Student: The target is a CheY-like chemotaxis protein from Flavobacterium, perhaps one domain of a longer chain.
Target sequence: MLYRNILLIDDDREDAELFMEAVDQLNKNILLRWESSPQTALEELRGSDKLPELIFLDYNMPRINGLELLVSLKNDARLKDIPVVMISTPSADFMKSKIGQHNILAYISKPNSFGELLSQLDSLLQP
Starting nanobody, numbered sequentially along the chain: QVQLVESGGGLVQPGRSLRLSCAASGYSNIIFAMAWYRQAPGKQRELVASINFADSTDYADSVKGRFTISRDNGKNTVYLQMNSLKPEDTAVYYCNVFLTEYWGQGTQVTVSS

A model of the two together, with the target as the first chain:
Amino acid sequence: MLYRNILLIDDDREDAELFMEAVDQLNKNILLRWESSPQTALEELRGSDKLPELIFLDYNMPRINGLELLVSLKNDARLKDIPVVMISTPSADFMKSKIGQHNILAYISKPNSFGELLSQLDSLLQP
Amino acid sequence: QVQLVESGGGLVQPGRSLRLSCAASGYSNIIFAMAWYRQAPGKQRELVASINFADSTDYADSVKGRFTISRDNGKNTVYLQMNSLKPEDTAVYYCNVFLTEYWGQGTQVTVSS
Repeated sequence: MLYRNILLIDDDREDAELFMEAVDQLNKNILLRWESSPQTALEELRGSDKLPELIFLDYNMPRINGLELLVSLKNDARLKDIPVVMISTPSADFMKSKIGQHNILAYISKPNSFGELLSQLDSLLQP
Repeated sequence: QVQLVESGGGLVQPGRSLRLSCAASGYSNIIFAMAWYRQAPGKQRELVASINFADSTDYADSVKGRFTISRDNGKNTVYLQMNSLKPEDTAVYYCNVFLTEYWGQGTQVTVSS
């Protein structure tokens, strides 16, 4: 799994900063962007000539939740094939009814520690 | 690091069954979309079956009704139940984290009289 250009969509600054710190510590030569607004992220993706190779998408966002954004990505001919990892606090069983029909790369329960976050990202971002 | 180990291949007669297993390890609290591919000699690798994080499945037309992909309760092992095997199913079968370069070594399935 070789991803060098990665987009994080998460409106929580503290979670995003931990995510960015974890990616930096893995030292895998990754270009990570953070977008705190799902609407802005979608607009930029639709207008951009350069697309990310992987999107990390938080489910729990207040105005446009991760499901709505995922559906928008999958309905766009240019964007639908970008691998998506969904990150959420609810269990996988809870999320099955919400997003189970969509093809995503992986589903991650939000980690309980920075060490778990590092381990999850190391698994997903291994060269 | 994700590690994938396939097993369960072998030589069988047409009409018989095999069950392939893919043991996936090296991660926690991640549920991957997983797939089985196959590659016959001189052919391109082709998707056989996939299962998403919610256990929704999809199949190649050539195997529908004969093959079943499933995942165990612990979500660490993915299976391919292959019924009514035909000589055309002869291939190396690979387990894969869907849409990635994570591959196992493969397991040979040979269907021959």
Every effect on binding discussed here comes from a structure prediction model's scoring of the interface, and the structures are computed too; nothing was measured.

Student: I'm curious whether Met34 to Leu, in CDR1, leaves the target bound more firmly than the starting nanobody, our first reference, does.

Tutor: No, it is predicted to bind about as firmly. Neither Met34 nor Leu34 has a steady contact with the target, and both are apolar, which probably explains the small effect. Elsewhere, the binder's Val2 loses its packing on target Ser123, and Tyr102 loses a side-chain hydrogen bond to that residue's backbone. The reference is unchanged.

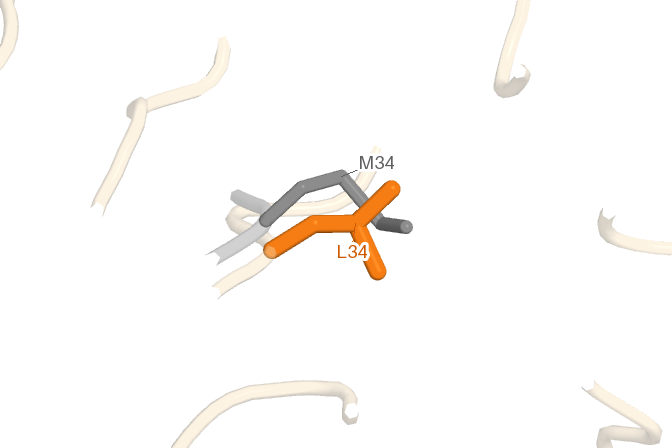
Met34 to Leu, with the old side chain gray and the new one orange; no target residue (blue) is close enough to be drawn. Throughout, dashed lines are the polar contacts of just the one model drawn; the discussion ignores those that don't recur across predictions.

Student: Tell me whether the Ser28 to Asp mutant, also in CDR1, gains or loses affinity for the target.

Tutor: It loses affinity, by prediction. Ser28 makes only slight contact with target Glu116 and Gln120, and the model cannot place Asp28 reliably. A likely reason is charge: Asp brings a negative group close to Glu116, which is also negative. The reference keeps Ser28.

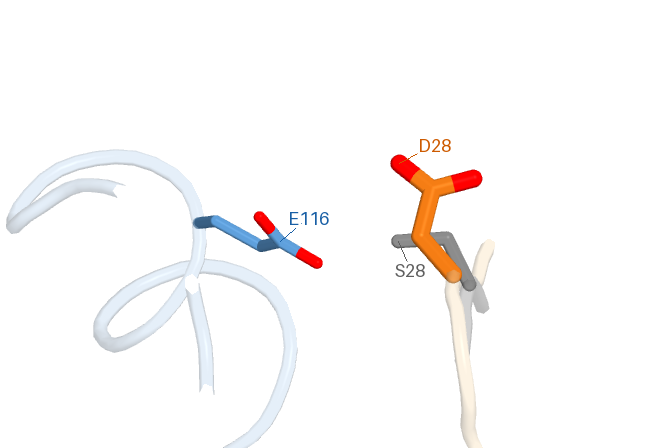
Ser28 to Asp, with target Glu116.

Student: quick q: does pairing Tyr27 to Leu in CDR1 with Leu99 to Asn in CDR3 make the binder bind the target better?

Tutor: No, the double mutant is predicted to bind worse. In the reference, Tyr27 only grazes target Ser123 and Leu99 only grazes target Tyr3. Neither new side chain settles into a trustworthy position, so the contacts don't explain the loss. Nor can it be assigned to one substitution, since they were made together. Both are dropped.

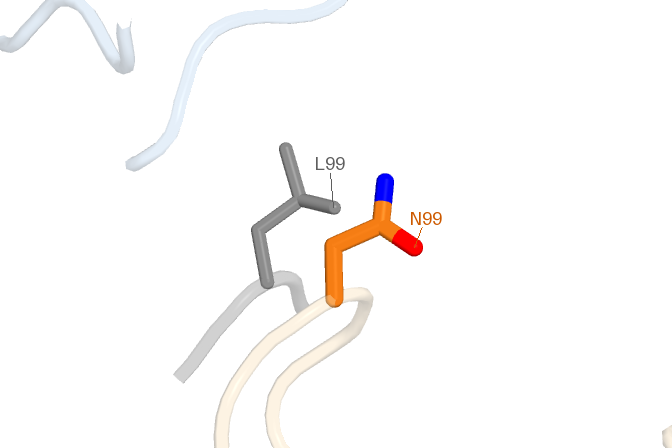
Leu99 to Asn; no target residue is close enough to be drawn.

Student: Does Phe53 to Asp, in CDR2, compromise binding relative to the reference?

Tutor: Yes, severely, according to the prediction. Phe53 packs against target Met95, Lys96, Ile99, Gly100, Ile104 and Tyr107, a largely apolar surface. Asp53 has no dependable modelled position there. Presumably a small, charged side chain cannot replace the broad apolar contact of an aromatic ring, even with Lys96 nearby. Phe53 stays.

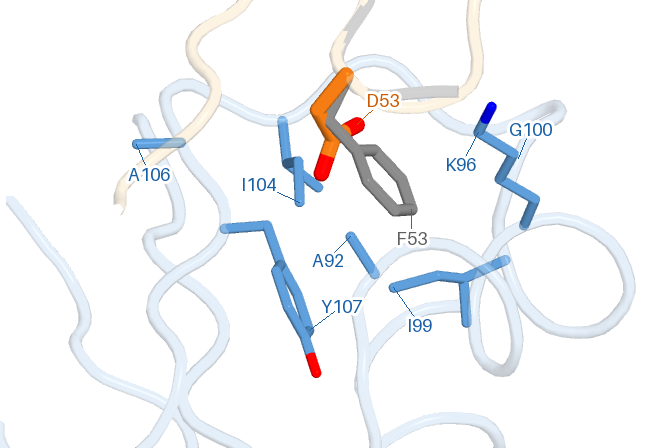
Phe53 to Asp, laid onto the earlier design's pose, with target Lys96, Ile99, Ile104 and Tyr107 among the residues drawn.

Student: Explain how Asn29 to Gly, in CDR1, changes binding to the target.

Tutor: It erodes predicted binding badly. Asn29 pairs backbone to backbone with target Ser109, and its side chain hydrogen-bonds to target Glu116. Glycine has no side chain to make that second bond, which probably contributes to the loss. The mutant's own contacts are too uncertain to read, so the fate of the backbone pairing is unclear. Asn29 stays.

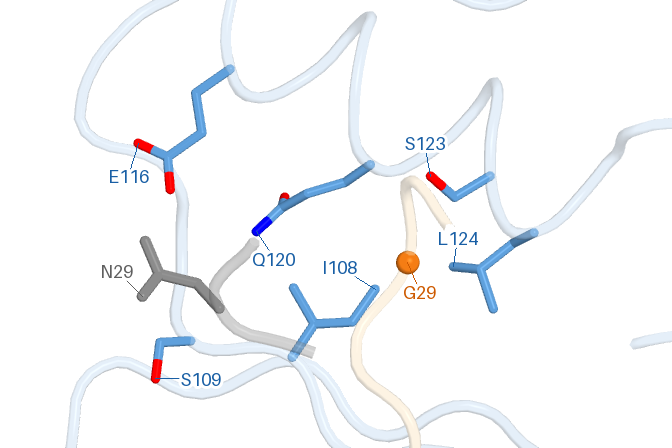
Asn29 to Gly, laid onto the earlier design's pose, with target Ser109 and Glu116 among the residues drawn.

Student: I'm curious whether Ala54 to Thr, in CDR2, holds the target more firmly than the reference.

Tutor: No, less firmly, the model predicts. Ala54 sits against target Lys96 and Gly100. Thr is somewhat larger and more polar, but its placement is unreliable, so the contacts don't show why binding should suffer. The reference keeps Ala54.

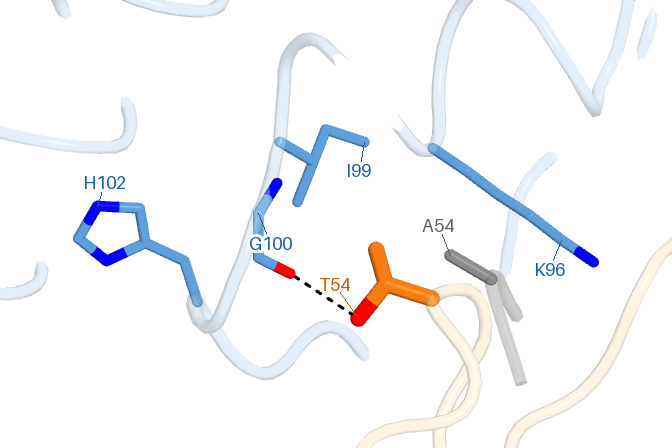
Ala54 to Thr, with target Lys96, Ile99, Gly100 and His102.

Student: Tell me whether the Phe32 to Met mutant, in CDR1, gains or loses affinity.

Tutor: Neither; its predicted affinity is about the same. Phe32 packs on target Ala106 and Leu124, and Met32 does too. Both side chains are large and apolar, which likely makes them interchangeable here. The binder's Phe53 also reaches target Ala92, and Glu101 touches target Leu2, without a clear predicted benefit. Phe32 remains in the reference.

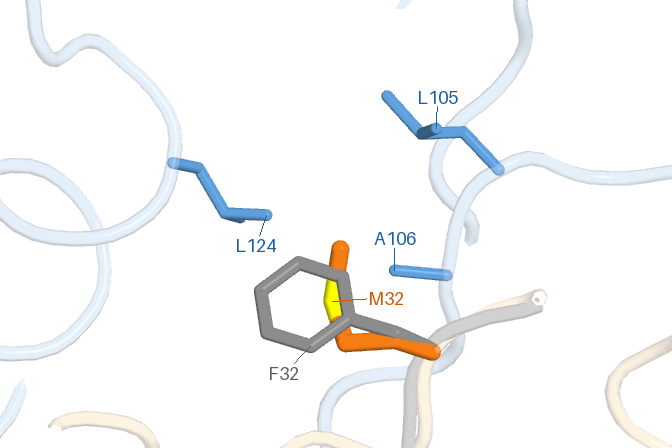
Phe32 to Met, with target Leu105, Ala106 and Leu124.

Student: quick q: does Asn52 to Gly, in CDR2, improve binding?

Tutor: No, predicted binding is far worse. The Asn52 side chain hydrogen-bonds to the backbone of target Gly100. Glycine offers no side chain for any contact, a plausible cause of the loss, although the mutant's interface is not modelled with confidence. Asn52 stays for now.

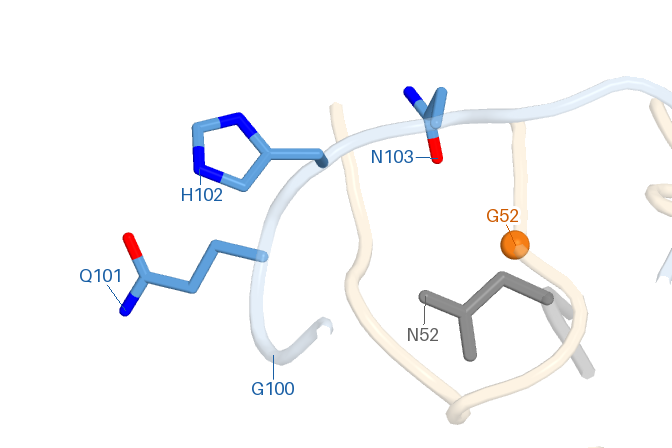
Asn52 to Gly, with target Gly100, Gln101, His102 and Asn103.

Student: Does combining Ile30 to Phe in CDR1 with Ala54 to Leu in CDR2 compromise binding?

Tutor: Yes, heavily, by prediction. Ile30 packs on target Ile108 and Gln120, while Ala54 lies against target Lys96 and Gly100. Both replacements are bulkier, so crowding is possible, but neither is placed confidently. The pair cannot tell us which substitution does the harm. Neither is kept.

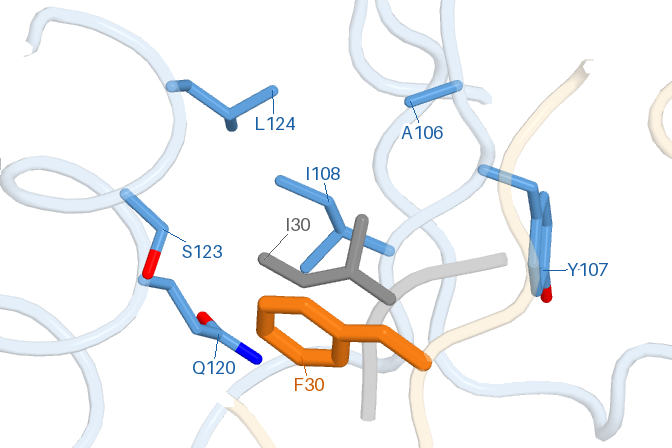
Ile30 to Phe, laid onto the earlier design's pose, with target Ile108 and Gln120 among the residues drawn.

Student: Explain how Glu101 to Asn, in CDR3, changes binding.

Tutor: It boosts predicted binding, so Asn101 is carried forward in a new reference. Glu101 barely met target Met1; at Asn101, the binder's backbone hydrogen-bonds to target Gln126. Asn29 gains a backbone hydrogen bond to target Gln120, but Gly26 loses its backbone bond to Ser123, and Asp55 its salt bridge with Lys96. With gains and losses so mixed, the contacts don't clearly explain the improvement.

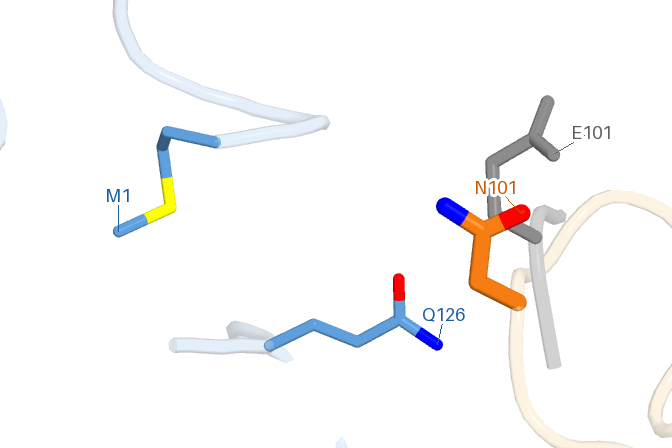
Glu101 to Asn, with target Met1 and Gln126.

Student: I'm curious whether Asn52 to Tyr, added to that reference, makes the target bound more firmly.

Tutor: Yes, much more firmly, the model predicts, and Tyr52 joins Asn101 in the reference. The hydrogen bond from Asn52 to Gly100's backbone disappears, and Tyr52 packs on target Asn103 instead. The larger aromatic surface probably helps. Other contacts shift too: Ser28 now hydrogen-bonds to Glu116 through its side chain and to Gln120 through its backbone, and Ala33 packs on Leu105. In exchange, Ile31 loses packing on Tyr107, Phe32 on Ala106 and Phe53 on Gly100.

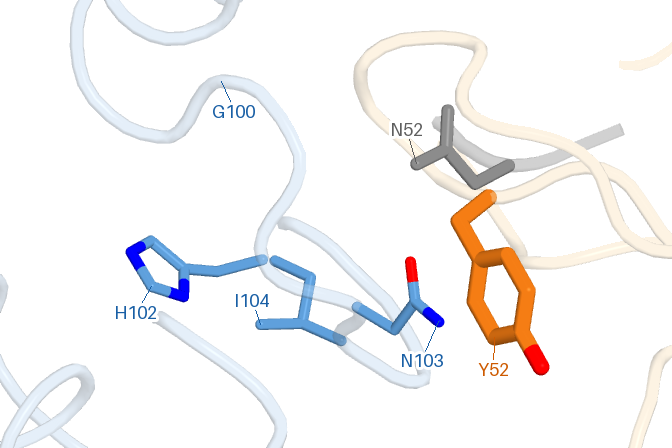
Asn52 to Tyr, with target Gly100, His102, Asn103 and Ile104.

Student: Tell me whether the mutant with Phe53 to Trp and Asn101 to Val gains or loses affinity.

Tutor: It loses affinity, by prediction. Trp53 keeps most of the Phe53 contacts, gives up target Ala92, touches Gly100 and adds a side-chain hydrogen bond to the backbone of His102. Residue 101 moves from packing on target Pro127 to packing on Leu2, and the binder's Asn73 loses its hydrogen bond to Lys96. The contacts don't settle which substitution is responsible. Phe53 and Asn101 remain.

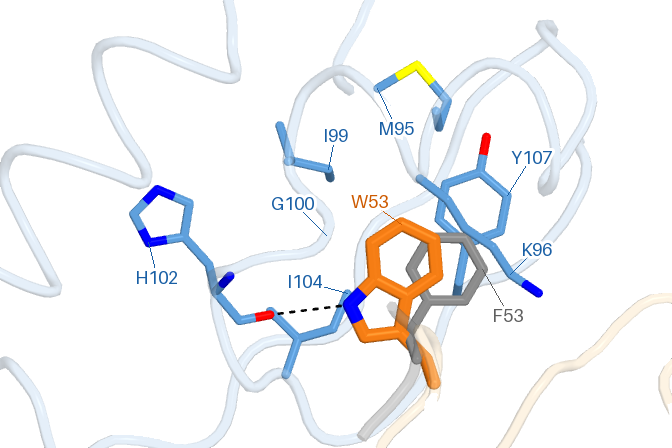
Phe53 to Trp, with target Met95, Lys96, Ile99, Gly100, His102, Ile104 and Tyr107.

Student: quick q: does Ile31 to Glu, in CDR1, make the binder bind better?

Tutor: No, predicted binding stays about the same. The backbone pairing with target Tyr107 survives, and Glu31 forms a salt bridge with target Lys96. However, Asp55 loses its own bridge to Lys96, and Ser28 loses its bonds to Glu116 and Gln120. One acidic partner for Lys96 may simply be replacing another. Phe32 also regains packing on Ala106. Ile31 stays in the reference.

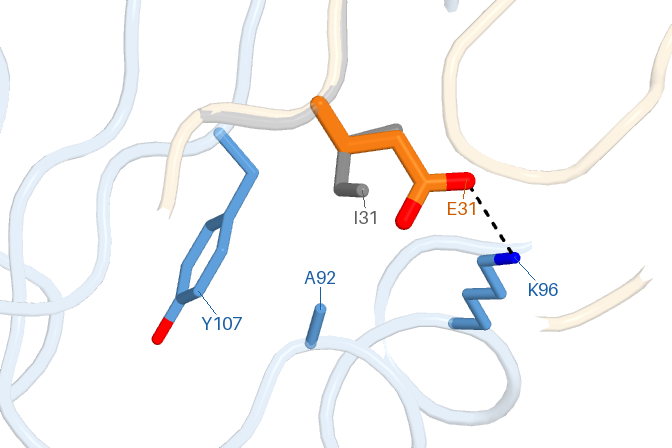
Ile31 to Glu, with target Ala92, Lys96 and Tyr107.

Student: Does Asn29 to Gly together with Asp55 to Tyr compromise binding?

Tutor: Yes, very strongly, in the model's prediction. The reference has Asn29 bonded to target Ser109 and Glu116, and Asp55 in a salt bridge with target Lys96. Neither replacement has a reliable position. Tyr carries no negative charge to offer Lys96, but Asn29 to Gly was already predicted to be very harmful alone, so the share due to Asp55 to Tyr is unknown. Both are dropped.

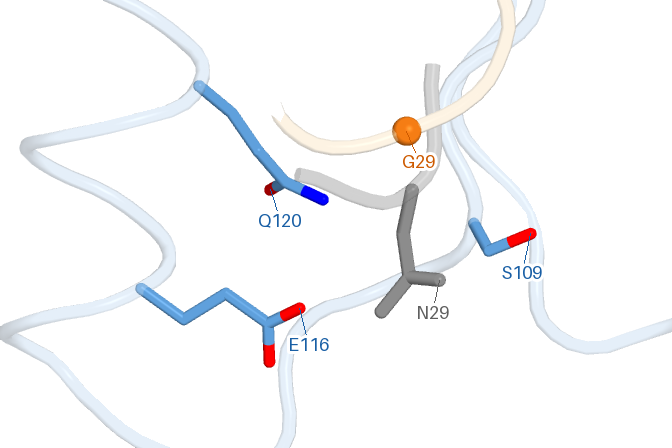
Asn29 to Gly, laid onto the earlier design's pose, with target Ser109, Glu116 and Gln120.

Student: Explain how Ser28 to Ile in CDR1 plus Tyr102 to Thr in CDR3 changes binding.

Tutor: The pair boosts predicted binding, and both substitutions enter the reference alongside Tyr52 and Asn101. Ile28 loses the side-chain hydrogen bond to target Glu116 but still packs on it, and keeps the backbone bond to Gln120. Tyr102 had hydrogen-bonded to the backbone of target Asp122 and Ser123 and packed on Ser123 and Gln126; Thr102 only brushes Ser123. Fewer contacts alongside a better prediction is a puzzle the contacts don't solve, and credit cannot be divided between the two.

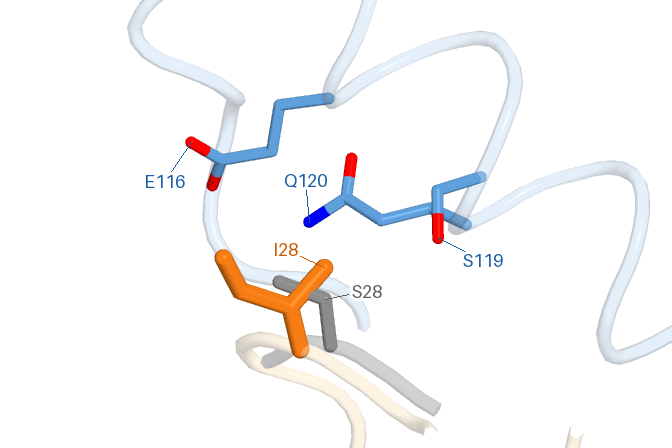
Ser28 to Ile, with target Glu116, Ser119 and Gln120.

Student: I'm curious whether Ile31 to Thr binds the target more firmly than this reference.

Tutor: No, far less firmly, by prediction. That is surprising from the contacts: Thr31 keeps the backbone pairing with target Tyr107, adds a side-chain hydrogen bond to the same residue's backbone and packs on Ala92, while Phe32 gains packing on Ala106. Nothing listed explains the drop. Polarity alone is a poor explanation, since Glu was tolerated here in the earlier reference. Ile31 stays.

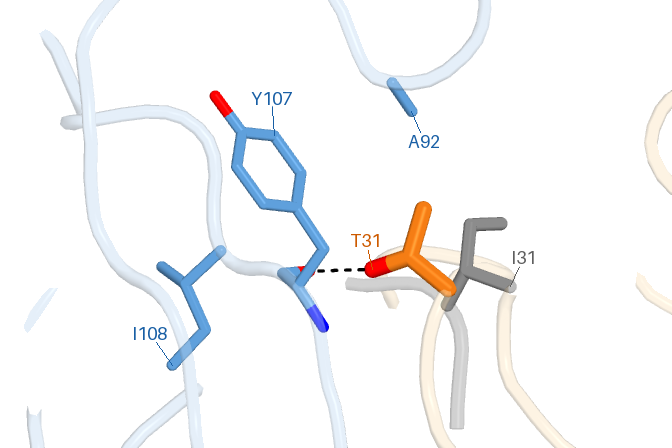
Ile31 to Thr, with target Ala92, Tyr107 and Ile108.

Student: Tell me whether the Asn29 to Met mutant gains or loses affinity.

Tutor: It loses affinity, the model predicts. Met29 keeps the backbone pairing with target Ser109 and packs on Ser109 and Pro111, but the side-chain hydrogen bond to Glu116 is gone. An apolar side chain cannot replace that polar contact, which probably matters. A new hydrogen bond from Thr102 to target Gln126 evidently doesn't compensate. Asn29 is retained.

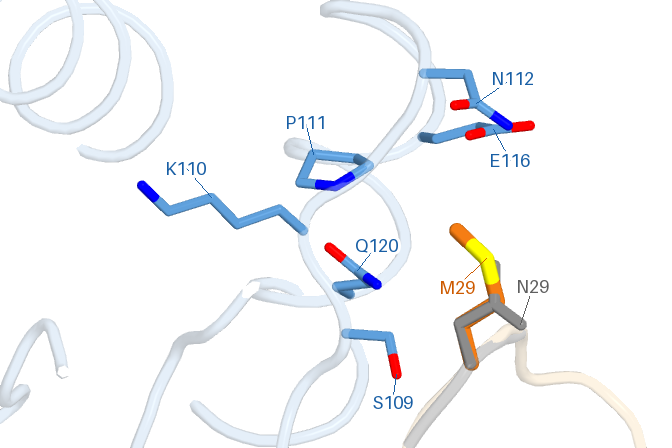
Asn29 to Met, with target Ser109, Pro111 and Glu116 among the residues drawn.

Student: quick q: does Ala54 to Thr make binding better in the present reference?

Tutor: No, predicted binding stays about the same. Ala54 packs on target Lys96 and Gly100; Thr54 packs on Ile99 and Gly100. One modest contact seems to replace another. The same substitution was predicted to hurt the starting design, so its effect depends on the surrounding sequence. Ala54 stays.

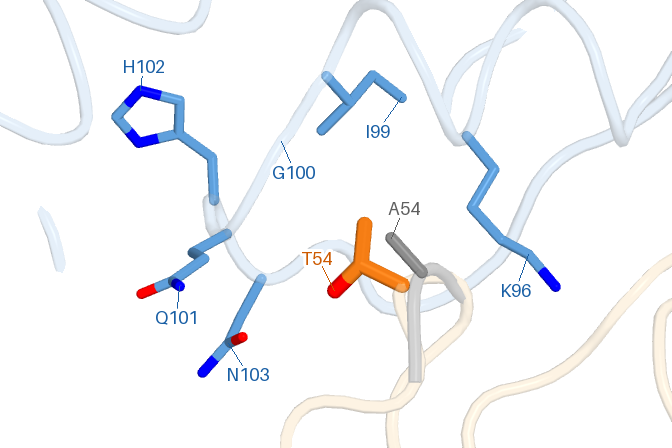
Ala54 to Thr, with target Lys96, Ile99, Gly100, Gln101, His102 and Asn103.

Student: Does Phe53 to Ser compromise binding?

Tutor: Yes, drastically, by prediction. Ser53 gains hydrogen bonds: its backbone pairs with that of target Ile104, and its side chain reaches the backbone of Ile104, Leu105 and Ala106. It also packs on Ile104, Ala106 and Tyr107, but loses Ala92, Met95, Lys96 and Ile99. The small polar side chain probably cannot cover the apolar surface that Phe53 does. Tyr52 gains packing on Leu105, and Val2 leaves Ser123. Phe53 stays.

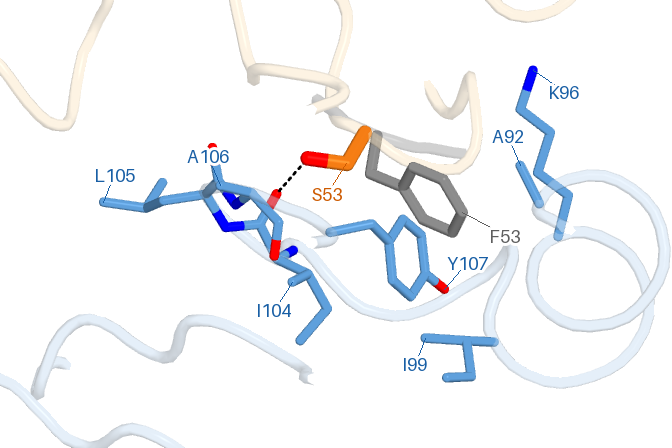
Phe53 to Ser, with target Ala92, Lys96, Ile99, Ile104, Leu105, Ala106 and Tyr107.

Student: Which design is the overall best, then?

Tutor: The reference carrying Ser28 to Ile, Asn52 to Tyr, Glu101 to Asn and Tyr102 to Thr. It is predicted to bind far better than the starting nanobody.
Final nanobody: QVQLVESGGGLVQPGRSLRLSCAASGYINIIFAMAWYRQAPGKQRELVASIYFADSTDYADSVKGRFTISRDNGKNTVYLQMNSLKPEDTAVYYCNVFLTNTWGQGTQVTVSS

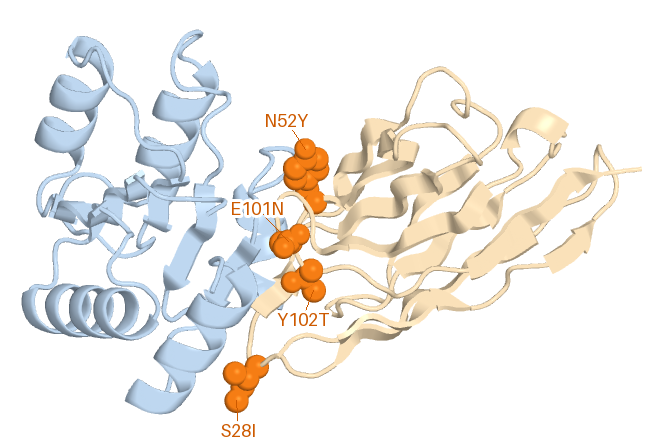
The whole final complex, with the target pale blue, the binder pale orange and the side chains that differ from the start as orange spheres.

Student: So what does this target want from a binder?

Tutor: The predictions favor a large aromatic at position 53, against the apolar patch around Met95, Ile99, Ile104 and Tyr107. Phe is best supported; Asp and Ser fail badly, and Trp was tried only alongside another change. At 29 they favor Asn, which pairs with Ser109 and reaches Glu116; Gly and Met both lose out. At 52 they favor Tyr, packing on Asn103, over Asn, with Gly far behind.

Position 32 accepts Phe or Met, both large and apolar. Position 31 pairs with Tyr107 through its backbone and tolerates Ile or Glu but not Thr, for no clear reason. Ala at 54 is a safe choice, as Thr never helps. Asp55 offers Lys96 a negative charge, though its importance was never isolated.

At 101, Asn is favored over Glu. Ile28 and Thr102 are favored only as a pair. What to avoid is clearer: an acid at 28, near Glu116; a small or charged side chain at 53; and the loss of the side chain at 29 or 52.